# Fitting a nanobody to a greasy helix and loop

How do you cover an oily patch of protein when its edges are polar? The target here is the START domain-containing coenzyme Q-binding protein COQ10 from Penicillium. Its site combines a hydrophobic helix face with loops that mix nonpolar side chains, charges and backbone groups. All structures and binding effects below are computed estimates, untested by experiment.

The target: MASHTFSDSKNTTRPTPNIKAKDAIFQIGSSTFISAPPTKTWDALINTSTWPTWNKFIPRVTIVAQPNTTTTDSETPLSPILQNGTRMMFHVLMDPTSPKEKFTDTSLVVTKFEPPSEENGSTGRIVWSSDFEAKDTFSPLLLTAEREHEILAVEGGSEVRNWENQIGYLAYVIRWMFGKQLNDNFELWIGGLKRFAEGDVGENGI

The starting nanobody: QVQLQESGGGLVQAGGSLRLSCAASGSKGPIIYMGWYRQAPGKQREFVAISIGGVEIYAGSVKGRFTISRDNAKNTVYLQMNSLEPEDTAVYYCNVLEGFEQYWGQGTQVTVSA

Structure prediction before any mutation:
Amino acid sequence: MASHTFSDSKNTTRPTPNIKAKDAIFQIGSSTFISAPPTKTWDALINTSTWPTWNKFIPRVTIVAQPNTTTTDSETPLSPILQNGTRMMFHVLMDPTSPKEKFTDTSLVVTKFEPPSEENGSTGRIVWSSDFEAKDTFSPLLLTAEREHEILAVEGGSEVRNWENQIGYLAYVIRWMFGKQLNDNFELWIGGLKRFAEGDVGENGI
Amino acid sequence: QVQLQESGGGLVQAGGSLRLSCAASGSKGPIIYMGWYRQAPGKQREFVAISIGGVEIYAGSVKGRFTISRDNAKNTVYLQMNSLEPEDTAVYYCNVLEGFEQYWGQGTQVTVSA
């Protein structure tokens, strides 16, 4: 099997948990082979403190709430590690090539969180979706977005794919105005993750 | 910076009508949508109506009674509110999306008396 053994993440037949592929107005994605074990690739992805180093598309994340934190413990800094039910704000850099850094904030919640393990064949899966509990999140009629990552064990490393499905009236506008830019940014995402996960494989004992 | 000027609120009796307007100025690019939200005392702000790409979208509670319209030459959105009920009492907020940043008006009070 070639290093890209599963379907291209640009395949528009990929559903996310609550959006069937045929219902998605806008679909984007990227995939690659990463010469690192699934657990190392997974750990790089879910640790948002690493994102400023490799993620040119979404270089900063604010953790809003963690499911394991008591509601009264505001004195302890929230973990930067994603887990099921993490609520966060992505500070999205829509044009990474611009010398003026203009961010668009997007509130999201992790809705599926399945780390790679022996019991699941070293397969990782994480989904995050629009956080409709957040103030100023668009109405579901305007925009619902779901993004999924899959990390699969393959010979020599990991096969990684990620894709996002969007529905709502605003998804037509996003597709029309930003479709090419978002496609390029998804390539920056997966390329950044690849370089980060591979850059330390032999040197740092991961 | 988009600046929003709202007008047209007030007090009416049940069954009456009001027309809200909101003019946007200072936009640097295309205005993606213009619309209205409302917030009644003790409730969360809720969607009312939006005009996007030549499509008008309404909350179920106002469909058939409210009409949104937009004058793109003036960057102005209107909400014609007919058959008003006391449950329509709220502060109505103009909402505009420009460059994927949301802008909000200061709100205009609509009060519907029984």

Numbering runs sequentially along each chain, without an antibody scheme. Each round edits the baseline, the best design so far. Edits are always in the binder, and the residues they contact are the target's.

## The helix face and the neighboring loop

Round 1: would I52S/L97I change how strongly the nanobody binds?

Result: Yes, predicted binding is far weaker. In the baseline, CDR2's I52 rests on target Y169, L170 and V173, while CDR3's L97 bridges loop residue F138 and helix residue L170. The variant has no reliable pose. Serine gives up nonpolar surface and isoleucine moves a branch, so either could spoil the fit.

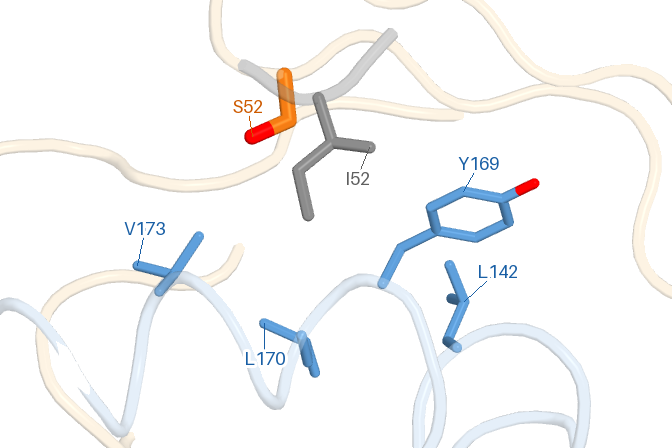
I52S beside target L142, Y169, L170 and V173, with the old side chain gray, the new one orange and target residues blue. Each close-up shows one of several predicted models, with close polar atoms joined by dashes; the description keeps to bonds found in a majority of the models.

Round 2: which way, if any, would Y33W/L97T/F100Y move binding?

Result: Sharply downward, by prediction. CDR1's Y33 normally lies against F138 and L142, and CDR3's F100 against V173, I174 and F178. The variant cannot be placed confidently. Positions 97 and 100 both acquire hydroxyls, which may be costly to bury among oily neighbors.

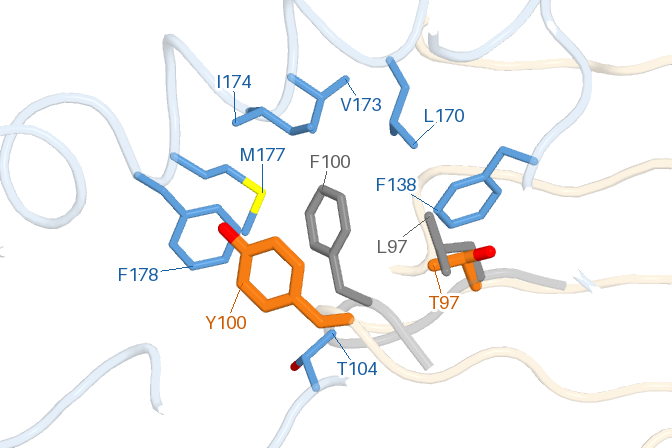
F100Y and L97T overlaid on the baseline pose, near target F138, L170, I174 and F178.

Round 3: where does P30M/I50W land relative to the baseline?

Result: On par in predicted binding. In CDR1, P30 only grazes M177, whereas methionine meets W176 and M177. In CDR2, tryptophan keeps I50's contact with L142 and adds S139 and L141. Binder Y33 loses F138, however, which may cancel the gains. The baseline stays.

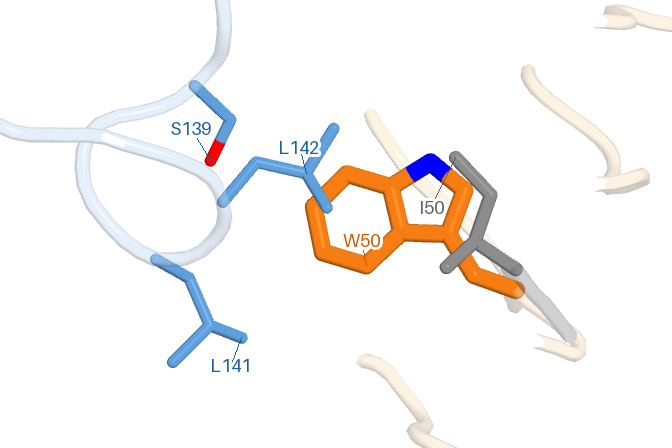
I50W beside target S139, L141 and L142.

Round 4: would L97G/F100Y bind any differently?

Result: Yes, much more weakly in the model, with no dependable pose. Glycine removes the side chain linking F138 and L170, and tyrosine again brings a hydroxyl toward the helix. Their effects cannot be separated.

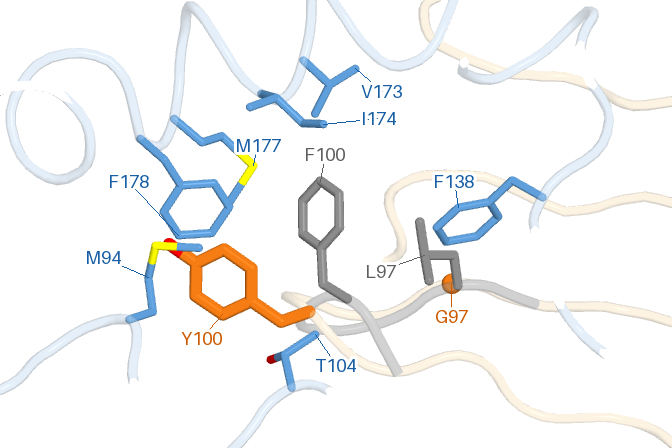
F100Y and L97G overlaid on the baseline pose, near target F138, V173, I174 and F178.

## CDR2 and the surrounding loops

Round 5: in what direction would I52W/E101Y shift binding?

Result: Steeply downward, as computed, and the pose is uncertain. Tryptophan may be too bulky for I52's place on the helix. Tyrosine also removes the charge that CDR3's E101 uses in a salt bridge with target K102.

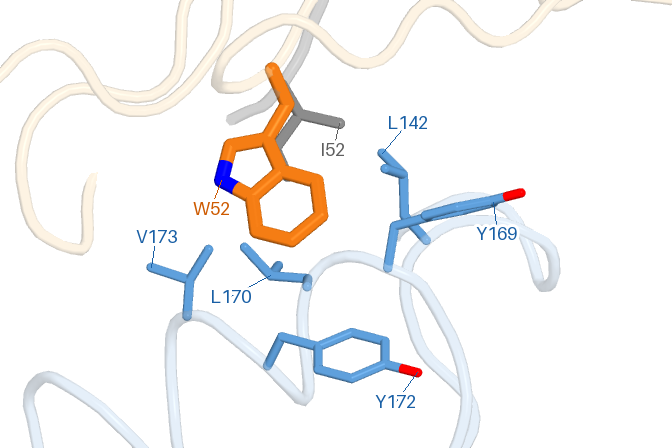
I52W overlaid on the baseline pose, near target Y169, L170 and V173.

Round 6: how does Y33L/I52E compare with the baseline?

Result: Far below it in predicted binding. No trustworthy pose emerges. Glutamate puts a charge where isoleucine met a nonpolar surface, and leucine removes the ring lying on F138 and L142. Both are plausible costs.

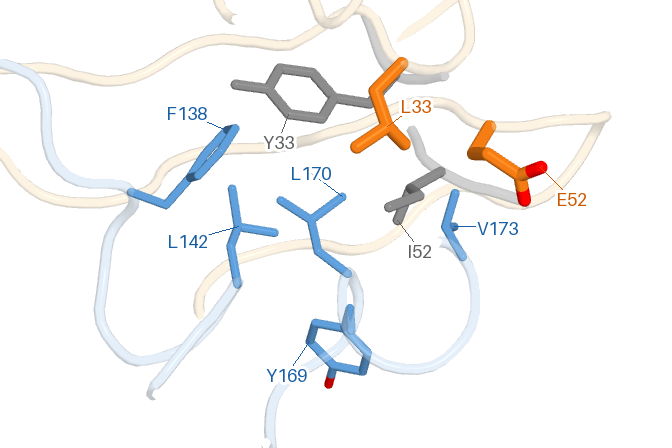
I52E and Y33L near target F138, L142, Y169 and V173.

Round 7: would I32L/Y33I/Q102E alter binding?

Result: Yes, it is expected to be much weaker. CDR1's I32 originally contacts V173, while CDR3's Q102 lies on F138 and hydrogen-bonds to the D136 backbone. The variant's placement is unresolved. Glutamate cannot donate a hydrogen bond as glutamine can, and position 33 again loses its ring.

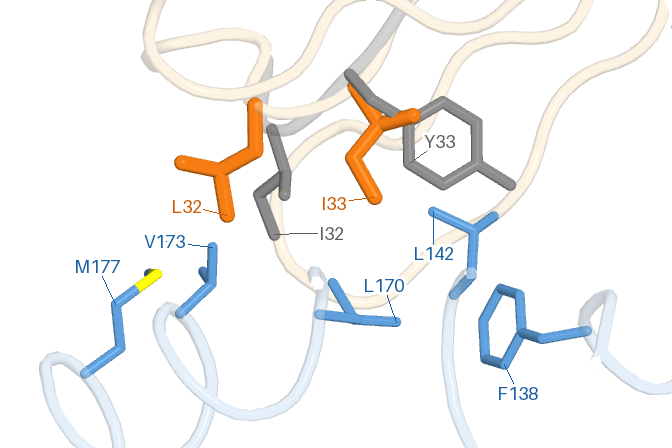
Y33I and I32L overlaid on the baseline pose, near target F138, L142 and V173.

Round 8: which way would I52Y/V55M/E101Y take binding?

Result: A long way down, by prediction. CDR2's I52 and V55 both contact Y169, and both grow here, while the charge paired with K102 disappears. Crowding is a possible cause, but there is no reliable pose to check.

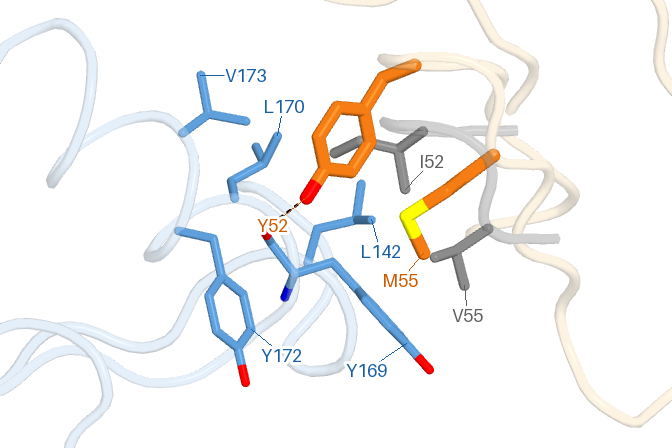
I52Y and V55M near target Y169, L170 and V173.

Round 9: where does I52M/F100L land?

Result: Above the baseline in predicted binding. M52 keeps only Y169 of isoleucine's partners, and L100 only F178 of phenylalanine's. Meanwhile, framework Y37 gains a hydrogen bond to the S139 backbone. Flexible methionine and smaller leucine may let the nanobody settle differently, though neither can be credited alone. Both carry forward into the new baseline.

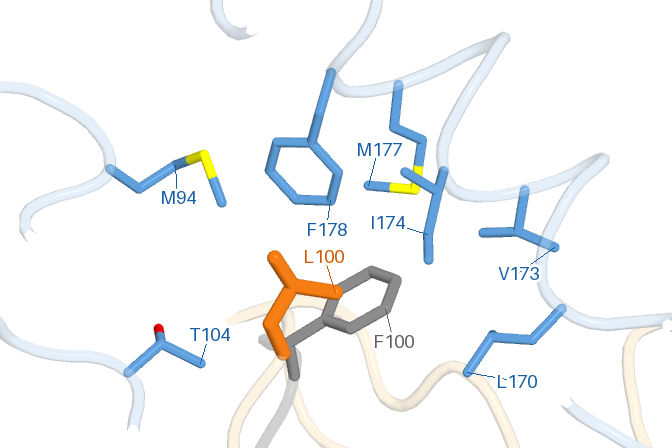
F100L near target V173, I174, M177 and F178.

Round 10: would I50V/L97D/L100I leave binding any different?

Result: Yes, far weaker as modeled, without a convincing pose. Valine shortens the side chain reaching L142, and isoleucine reshapes the one on F178. Aspartate is the likeliest chemical problem, since it places a charge where leucine met F138 and L170.

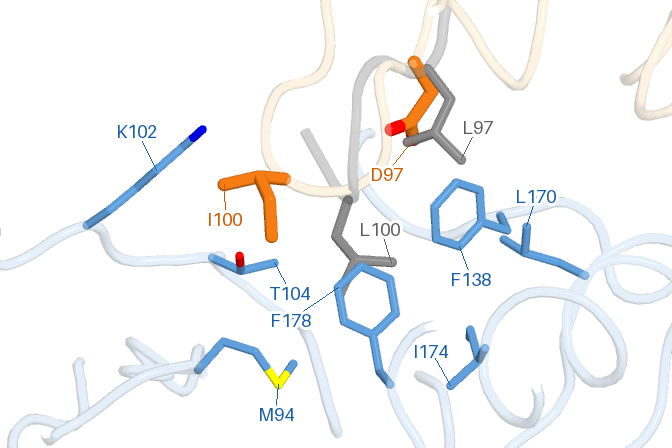
L100I and L97D overlaid on the baseline pose, near target F138, L170 and F178.

## The rim of the interface

Round 11: in what direction would K28D/P30I/V55L move binding?

Result: Upward, by prediction. V55 has no stable contact in this baseline, and the longer leucine reaches Y169. In CDR1, position 28 has no lasting partner before or after, and I30 just brushes M177, as proline did. The leucine contact is the visible explanation, but it is not tested alone. All three edits join the baseline.

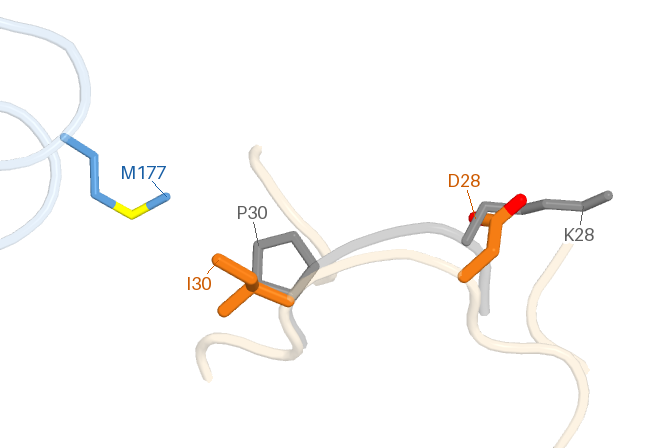
P30I and K28D, shown with target M177.

Round 12: where does G99N/E101N stand against the baseline?

Result: On par in computed binding. CDR3 position 99 has no persistent contact either way. N101 trades the K102 salt bridge for faint contacts with F103, T104 and D105. The bridge therefore looks dispensable, perhaps because water competes for such charges. Neither edit is kept.

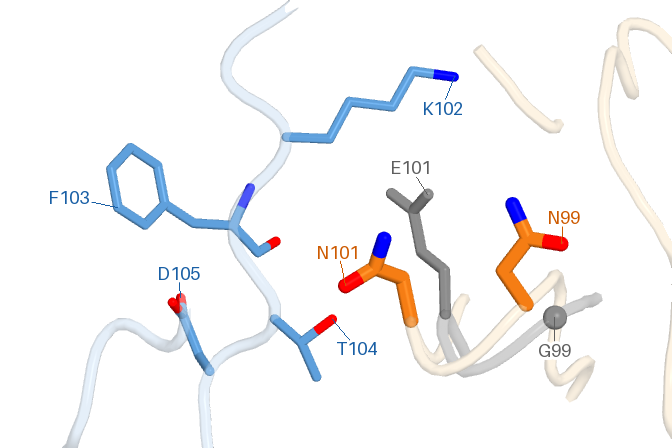
E101N and G99N near target K102, F103, T104 and D105.

Round 13: would G54D/E101P change binding?

Result: Yes, it is predicted to weaken. P101 loses the salt bridge and only skims T104, which binder L100 now contacts. CDR2 position 54 stays without a steady partner. Since round 12 tolerates losing the bridge, the contacts explain little. Adding proline or removing glycine may strain a loop.

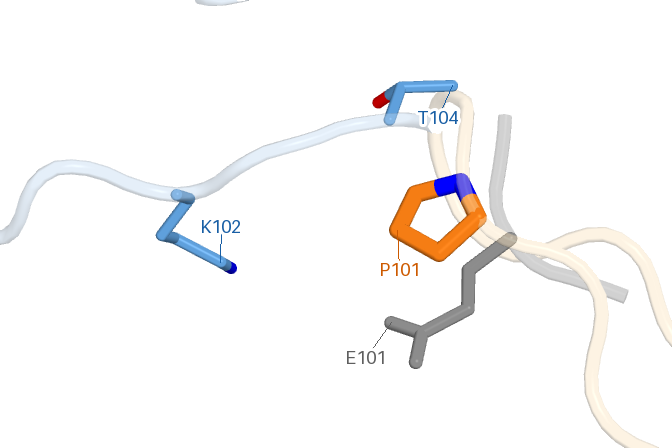
E101P beside target K102 and T104.

## Around the target's F138 and L142

Round 14: which way would Y58K/L97D push binding?

Result: Strongly downward in the model, which finds no secure pose. CDR2's Y58 has only a glancing contact with L141, whereas L97 sits against F138 and L170. That suggests aspartate is the larger burden, although lysine may contribute.

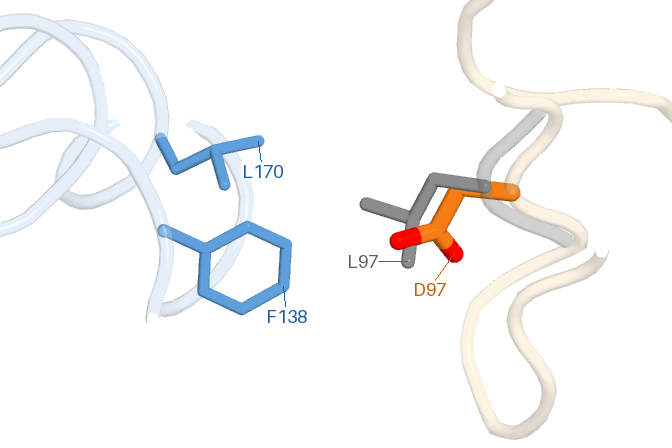
L97D overlaid on the baseline pose, near target F138 and L170.

Round 15: where does Y33W/L97V land?

Result: Far below the baseline in predicted binding. W33 keeps F138 and L142 and also reaches L170, while the shorter V97 keeps F138 but loses L170. Binder Y37's hydrogen bond to S139 vanishes. Tryptophan apparently cannot stand in for leucine's reach, and may itself disturb the seating.

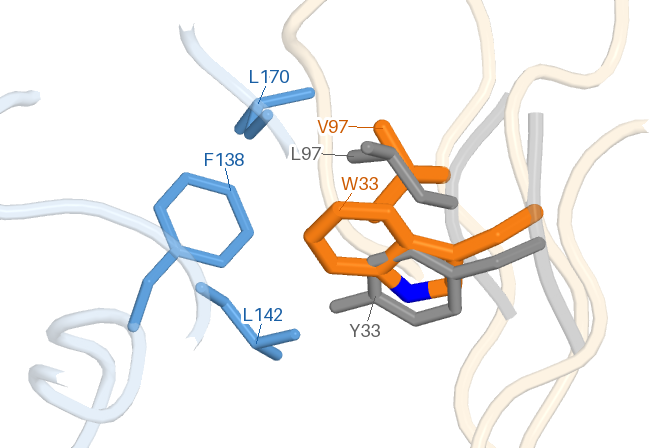
Y33W and L97V beside target F138, L142 and L170.

Round 16: would I32F/Y33L bind any differently?

Result: Yes, far more weakly by prediction, and its position is unclear. I32 contacts both V173 and M177 in this baseline, and phenylalanine may crowd them. Leucine once more removes the ring facing F138 and L142.

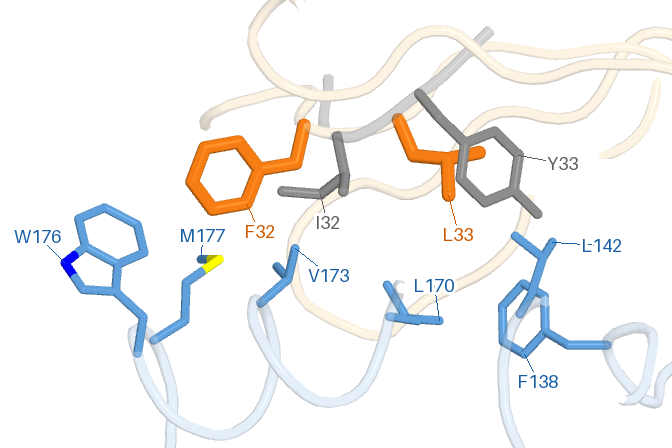
I32F and Y33L near target F138, L142, V173 and M177.

## What this target wants

The best design is the round 11 baseline, carrying K28D/P30I/I52M/V55L/F100L. It is predicted to bind far better than the start, with a confidently modeled interface.

Its sequence: QVQLQESGGGLVQAGGSLRLSCAASGSDGIIIYMGWYRQAPGKQREFVAISMGGLEIYAGSVKGRFTISRDNAKNTVYLQMNSLEPEDTAVYYCNVLEGLEQYWGQGTQVTVSA

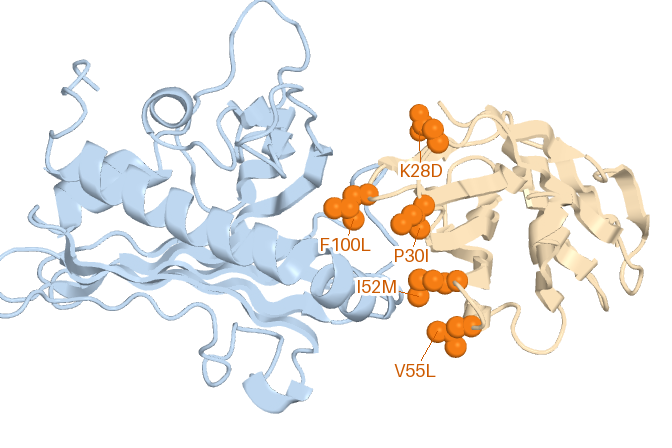
The final complex, with the target pale blue, the binder pale orange and side chains that differ from the start as orange spheres.

The predictions favor moderately sized nonpolar side chains on the target's helix. In the final model, binder I32 covers V173 and M177, M52 meets Y169 and V173, L55 and I57 flank Y169, and L100 lies on I174 and F178.

On the loop side, they favor keeping binder Y33 against F138 and L142, and L97 spanning F138 and L170. Every variant changing either falls sharply in predicted binding, though always alongside other edits. Binder F47 and I50 also cover L142.

Polar contacts frame this core: binder Y37, Q44 and Q102 hydrogen-bond to the backbone at target S139, E133 and D136, respectively. The E101 salt bridge appears optional, and binder R45 near target K135 remains an untested pairing of like charges.

The modeled outcomes argue against polar, charged or aromatic residues at 52, shortening or charging 97, tyrosine at 100, and pairing G54D with E101P. On this surface, they favor a good fit over a longer contact list.